# Substitutions in an antibody Fv designed against UPF0235 protein EDC61_10685

The target was UPF0235 protein EDC61_10685, from Pseudomonadota.

Target sequence: MLIPAWLRPANGGCELALHIQPGASKSGIAGLHGEALKVRIQAPPVEGAANAALLAFIAKALGLAPREVKLLRGEKSRQKTLWVALTPEAVLARLELPPT

Starting Fv, numbered sequentially along each chain: VH: EVQLVESGGGLVQPGGSLRLSCAASGFTFSFGGMNWVRQAPGKGLEWVGEIGDSVNGYTTHYAESVKGRFTISRDDSKNSLYLQMNSLKTEDTAVYYCARLWYFLIKADGQAINVAPWGQGTTVTVSS VL: DIVMTQTPLSLSVTPGQPASISCKSSQSLDNDGEDAILNWVLQKPGQSPQRLIYEASNRDSGVPDRFSGSGSGTDFTLKISRVEAEDVGVYYCMQDDVPPTFGQGTKLEIK

All structures and binding outcomes here are computed predictions rather than measurements.

## 1. Heavy-chain V55Y and light-chain I37M

The first mutant, heavy-chain V55Y with light-chain I37M, was predicted to bind more weakly than the starting design. V55 had nestled against target F57, K60 and A61, while I37 only grazed the target. Tyrosine may have been too bulky for the valine's niche, but the mutant could not be placed reliably, and neither substitution was tested alone.

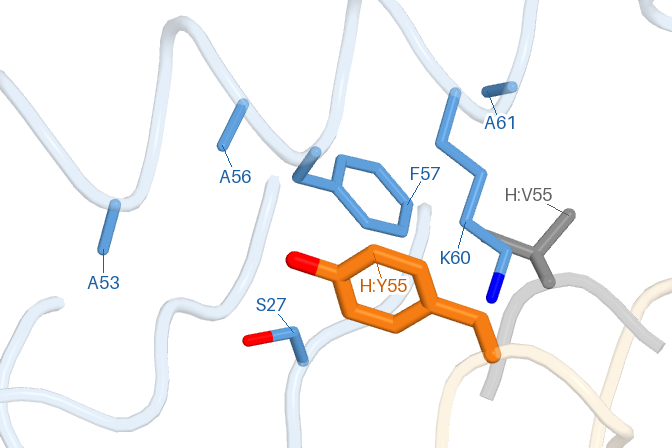
Heavy-chain V55Y near target F57, K60 and A61, with the old side chain gray, the new one orange and target residues blue. Each close-up shows one of several predicted models, with close polar atoms joined by dashes; the text follows the consensus of the predictions, so the two can differ.

## 2. Light-chain D97Y

With light-chain D97Y, the Fv was predicted to bind far more weakly than the start. The aspartate had hydrogen-bonded to both the backbone and side chain of target S25. No dependable arrangement emerged for the mutant, although a large ring seemed unlikely to reproduce the bonds of a compact carboxylate.

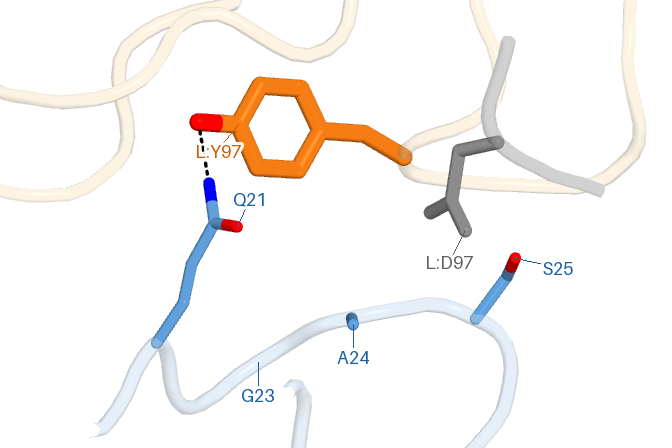
Light-chain D97Y beside target G23, A24 and S25.

## 3. Heavy-chain F31R and A108R

Heavy-chain F31R and A108R together gave a mutant predicted to bind more tightly than the start, making it the best design so far. In CDR-H1, F31 had rested on target I29, whereas R31 hydrogen-bonded to the backbone of target R94. R108, in CDR-H3, only brushed the same helix. Arginine suits exposed carbonyls near a helix end, which may explain the gain, though either substitution could have contributed. Both were carried forward.

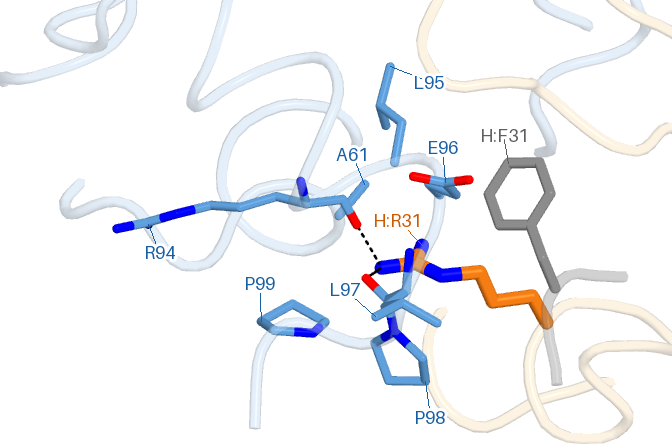
Heavy-chain F31R with target A61 and R94 through P99.

## 4. Heavy-chain N114Y and light-chain D97Y

Pairing heavy-chain N114Y with light-chain D97Y produced an Fv predicted to bind more weakly than the best design so far. Heavy-chain position 114 had little contact before or after. Light-chain Y97 leaned on target G23 but gave up the hydrogen bonds to S25, the likelier cause given the result for D97Y alone.

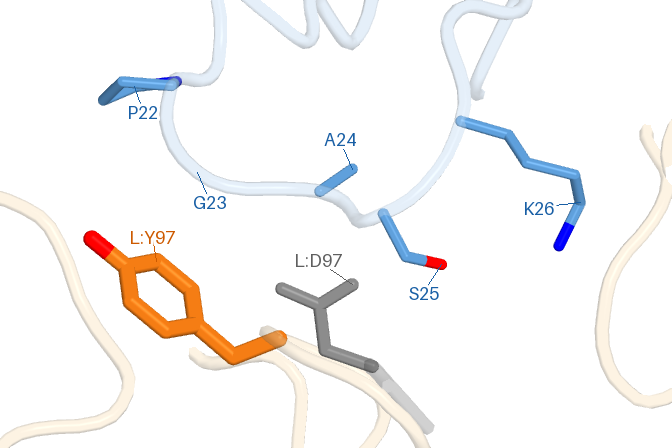
Light-chain D97Y along target P22 through K26.

## 5. Heavy-chain A112L

The heavy-chain A112L mutant was predicted to bind more tightly and became the best design so far. Alanine at this CDR-H3 position had touched target L32, and leucine reached G31 as well. Nearby, heavy-chain F104 gained a backbone hydrogen bond with target I29, and the heavy-chain R108 backbone bonded to target E96. The larger nonpolar side chain probably improved packing and helped seat the loop.

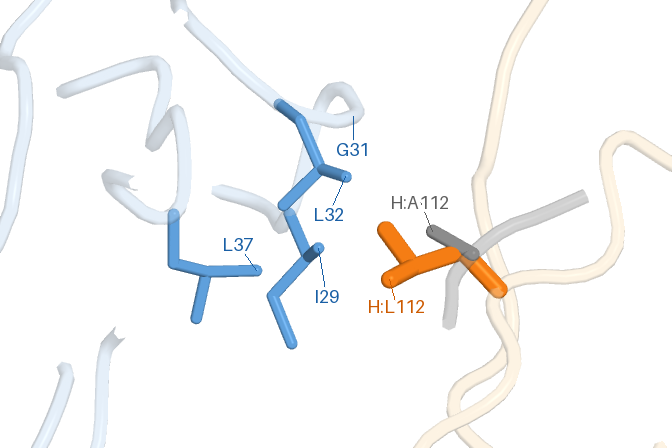
Heavy-chain A112L next to target G31 and L32.

## 6. Heavy-chain W102G

Heavy-chain W102G left the Fv predicted to bind much more weakly than the best design so far. This CDR-H3 tryptophan had lain across target K26, G28 and R40, while glycine made no lasting contact. A broad ring can cover exposed backbone and the aliphatic stems of basic residues, so its removal probably left a gap. Some contacts in other heavy-chain loops also disappeared.

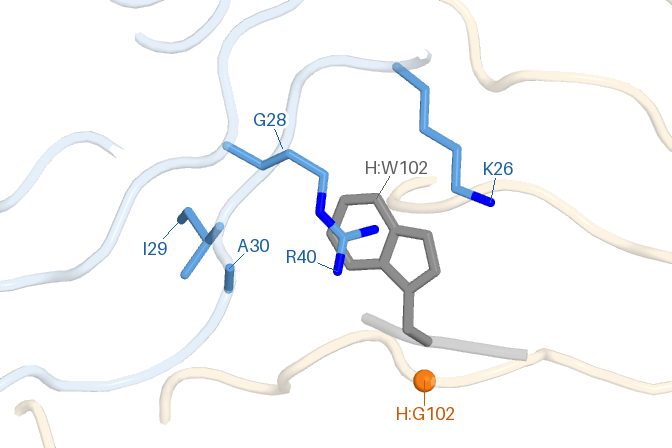
Heavy-chain W102G among target K26, G28, A30 and R40.

## 7. Heavy-chain N56L and K107L

A mutant carrying heavy-chain N56L and K107L was predicted to bind far more weakly than the best design so far. In CDR-H2, L56 still sat against target K26 and S27 but lost asparagine's hydrogen bond to the S27 backbone. In CDR-H3, L107 lost lysine's salt bridge to target E96. Each leucine removed a polar interaction, so their shares of the cost could not be separated.

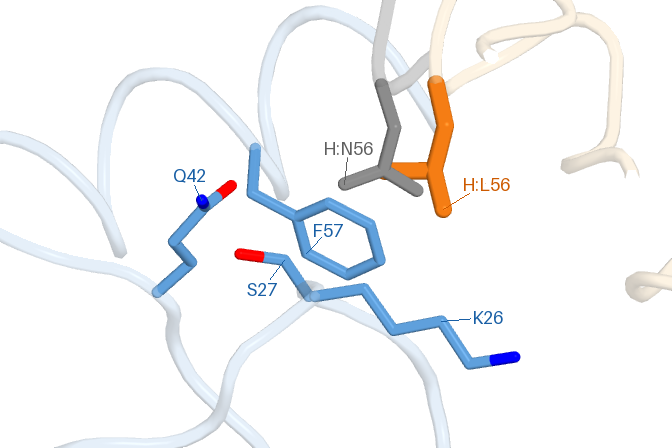
Heavy-chain N56L near target K26 and S27.

## 8. Heavy-chain G110K and light-chain D35N

When heavy-chain G110K accompanied light-chain D35N, the Fv was predicted to bind much more weakly than the best design so far. G110 had hardly met the target. D35, in CDR-L1, had formed hydrogen bonds with target H19 and Q21 and salt bridges with K38 and R78. Asparagine keeps the shape without the charge, suggesting that charge mattered, but the mutant's placement was uncertain and G110K may have contributed.

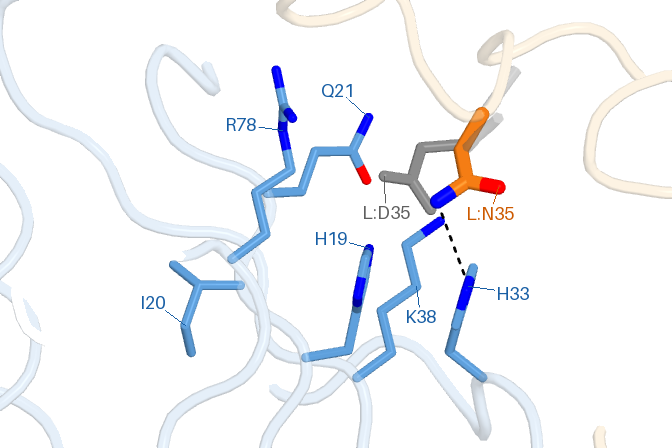
Light-chain D35N with target H19, Q21, K38 and R78.

## 9. Heavy-chain G110F and light-chain D97S

The combination of heavy-chain G110F and light-chain D97S was predicted to bind more weakly than the best design so far. F110 found new packing against target M1, P4 and L92, but S97 only skimmed target S25, without aspartate's hydrogen bonds. The added surface apparently did not make up for those bonds and for contacts lost elsewhere in CDR-H3.

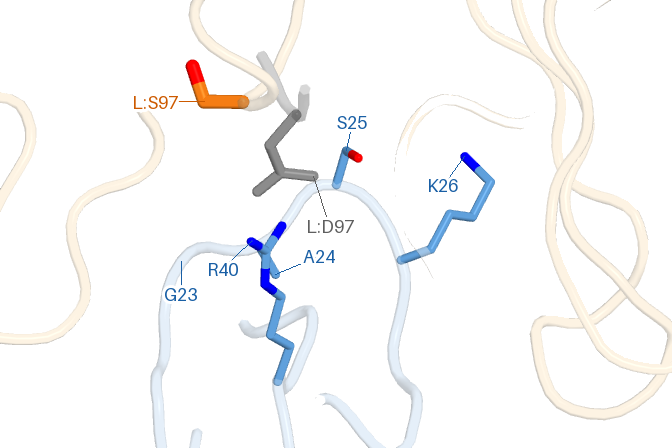
Light-chain D97S beside target A24, S25 and K26.

## 10. Heavy-chain R31E and I106A

With heavy-chain R31E and I106A, the mutant was predicted to bind far more weakly than the best design so far. By then R31 had been hydrogen-bonding to the target backbone at A61, R94, L95 and L97; glutamate, which cannot donate to carbonyls, kept only faint contact. I106 had fitted against target W6, I29, L37 and L95, whereas alanine met only L97. Both losses plausibly mattered.

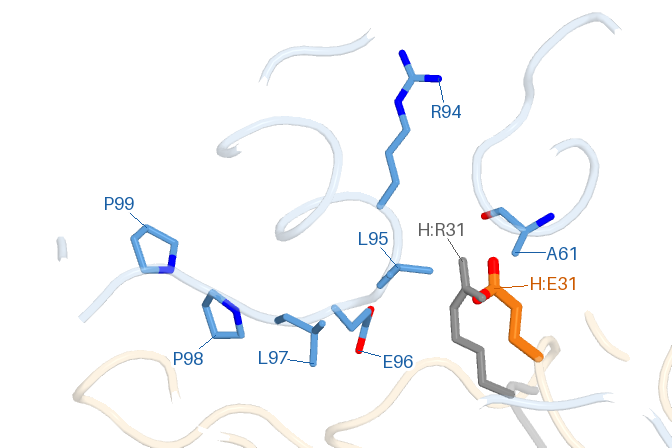
Heavy-chain R31E near target A61, R94, L95 and L97.

## 11. Heavy-chain E50Y

On its own, heavy-chain E50Y yielded an Fv predicted to bind more weakly than the best design so far. The CDR-H2 glutamate had formed a salt bridge with target K26, and tyrosine merely lay against that lysine. Packing was apparently a poor exchange for a complementary charge.

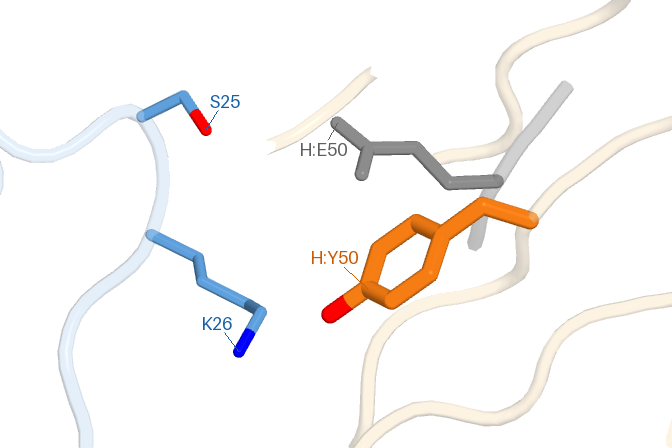
Heavy-chain E50Y with target S25 and K26.

## 12. Heavy-chain Y103W and light-chain D35S

Heavy-chain Y103W plus light-chain D35S gave a mutant predicted to bind much more weakly than the best design so far. Y103 had only grazed target I29, while D35 had paired with target K38 and R78, a role neutral serine cannot fill. That pointed to D35S, although there was no trustworthy model of the new contacts.

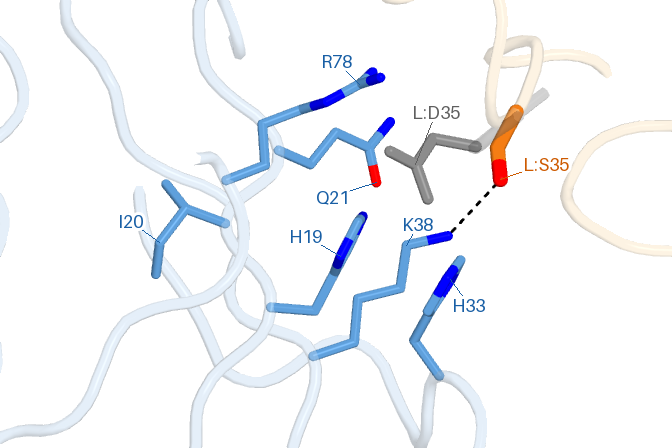
Light-chain D35S among target H19, Q21, K38 and R78.

## 13. Heavy-chain K107Y

The heavy-chain K107Y mutant was predicted to bind more weakly than the best design so far. Lysine's salt bridge to target E96 gave way to tyrosine packing on target P99, and the Fv shifted. CDR-H1 picked up contacts with target E96, while heavy-chain F104 lost some with target I29 and A30. The lost charge, the shift or both could have been responsible.

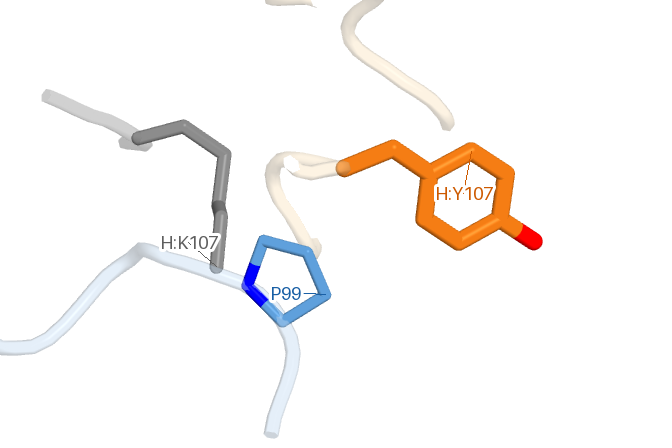
Heavy-chain K107Y near target P99, with the old binder overlaid on the new pose.

## 14. Heavy-chain V55F and W102G

Carrying heavy-chain V55F and W102G, the Fv was predicted to bind far more weakly than the best design so far. V55 had contacted target F57 and K60, and W102 had covered target K26, G28 and R40. The new interface could not be modeled with confidence. Because W102G alone had caused a large drop, this mutant revealed little about V55F.

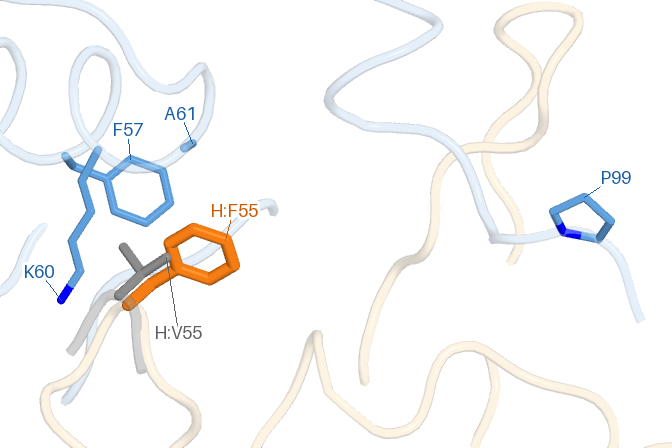
Heavy-chain V55F beside target F57, K60 and A61.

## 15. Light-chain D35L and I37V

Light-chain D35L and I37V made a mutant predicted to bind much more weakly than the best design so far. Its placement was unresolved, but I37V only trimmed a residue at the fringe of target Q21 and R40. D35L replaced a charged, hydrogen-bonding group with hydrocarbon. Asparagine, serine and leucine at this position had all accompanied large losses, implicating the carboxylate even though none was tested alone.

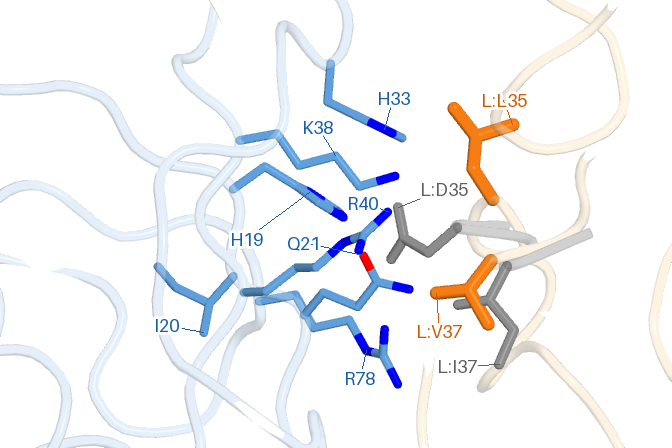
Light-chain D35L and I37V with target H19, Q21, K38, R40 and R78.

## 16. Heavy-chain S54W and L112T

With heavy-chain S54W and L112T, the Fv was predicted to bind more tightly, and it became the best design so far. W54, in CDR-H2, retained the backbone hydrogen bond to target K60 and added packing against that lysine. T112 gave up leucine's contacts with target G31 and L32, but heavy-chain F104 extended onto L32. The new packing may have outweighed the loss, although neither substitution was isolated.

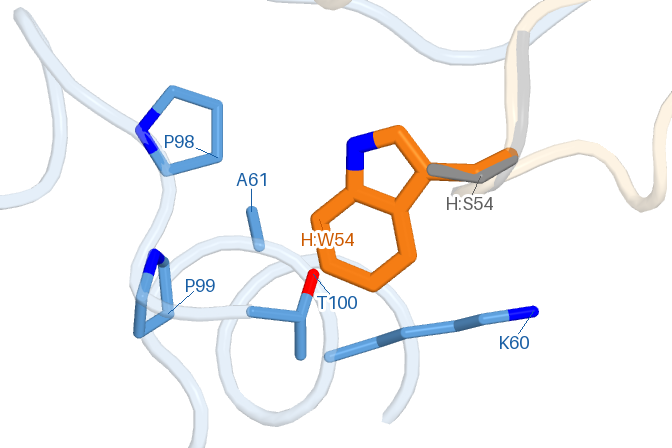
Heavy-chain S54W near target K60, A61 and P98.

## 17. Heavy-chain R31N and F104L

The mutant with heavy-chain R31N and F104L was predicted to bind far more weakly than the best design so far. N31 kept a hydrogen bond to the target backbone at L95 but not at A61 or R94. L104 still touched target I29 and G31, trading A30 and L32 for L37. Shorter reach at position 31 and the missing ring at 104 were both plausible causes.

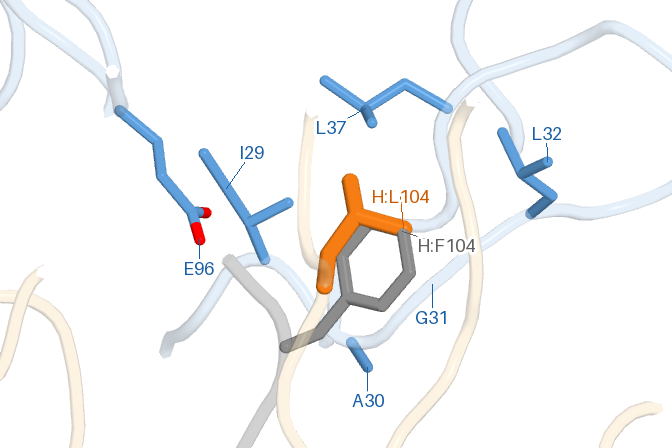
Heavy-chain F104L with target I29 through L32 and L37.

## The best design and what the target favored

Mutant 16 ranked best overall and was predicted to bind far more tightly than the start, with a confidently modeled interface. It differed from the start by heavy-chain F31R, S54W, A108R and A112T.

Final sequence: VH: EVQLVESGGGLVQPGGSLRLSCAASGFTFSRGGMNWVRQAPGKGLEWVGEIGDWVNGYTTHYAESVKGRFTISRDDSKNSLYLQMNSLKTEDTAVYYCARLWYFLIKRDGQTINVAPWGQGTTVTVSS VL: DIVMTQTPLSLSVTPGQPASISCKSSQSLDNDGEDAILNWVLQKPGQSPQRLIYEASNRDSGVPDRFSGSGSGTDFTLKISRVEAEDVGVYYCMQDDVPPTFGQGTKLEIK

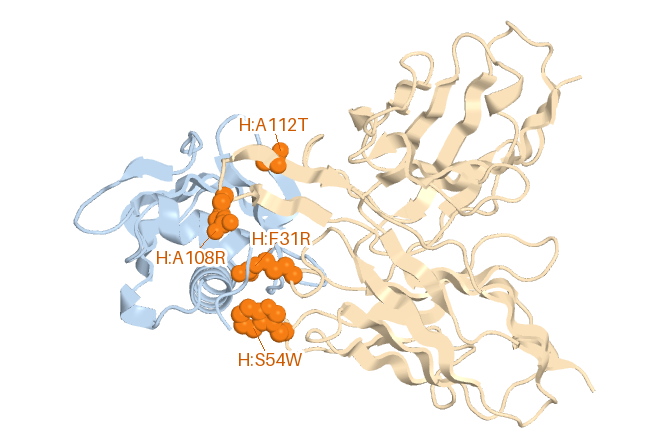
The final complex, with the target pale blue, the binder pale orange and side chains that differ from the start as orange spheres.

The predictions favored acidic side chains facing the target's basic and polar surface: light-chain D35 at target K38 and R78, light-chain D97 at target S25, and heavy-chain E50 at target K26. Light-chain E55 and D96 also formed salt bridges but were never varied.

Along target G28 to L32, the favored design placed the aromatic heavy-chain W102 and F104, with nonpolar heavy-chain I106 against target W6 and L37. Of these, only W102 was tested alone. Around target K60, it combined compact heavy-chain V55 with bulky W54, while neighboring N56 hydrogen-bonded to the backbone of target S27.

Near the target's C-terminal helix, the predictions favored long, basic heavy-chain residues: R31 for backbone carbonyls, and K107 and R108 near target E96, with R108 holding that salt bridge in the final model.

The predictions argued against shrinking W102, neutralizing the tested acids, or trading salt bridges and hydrogen bonds for bulk. Added bulk fared best where it extended packing without removing a polar bond.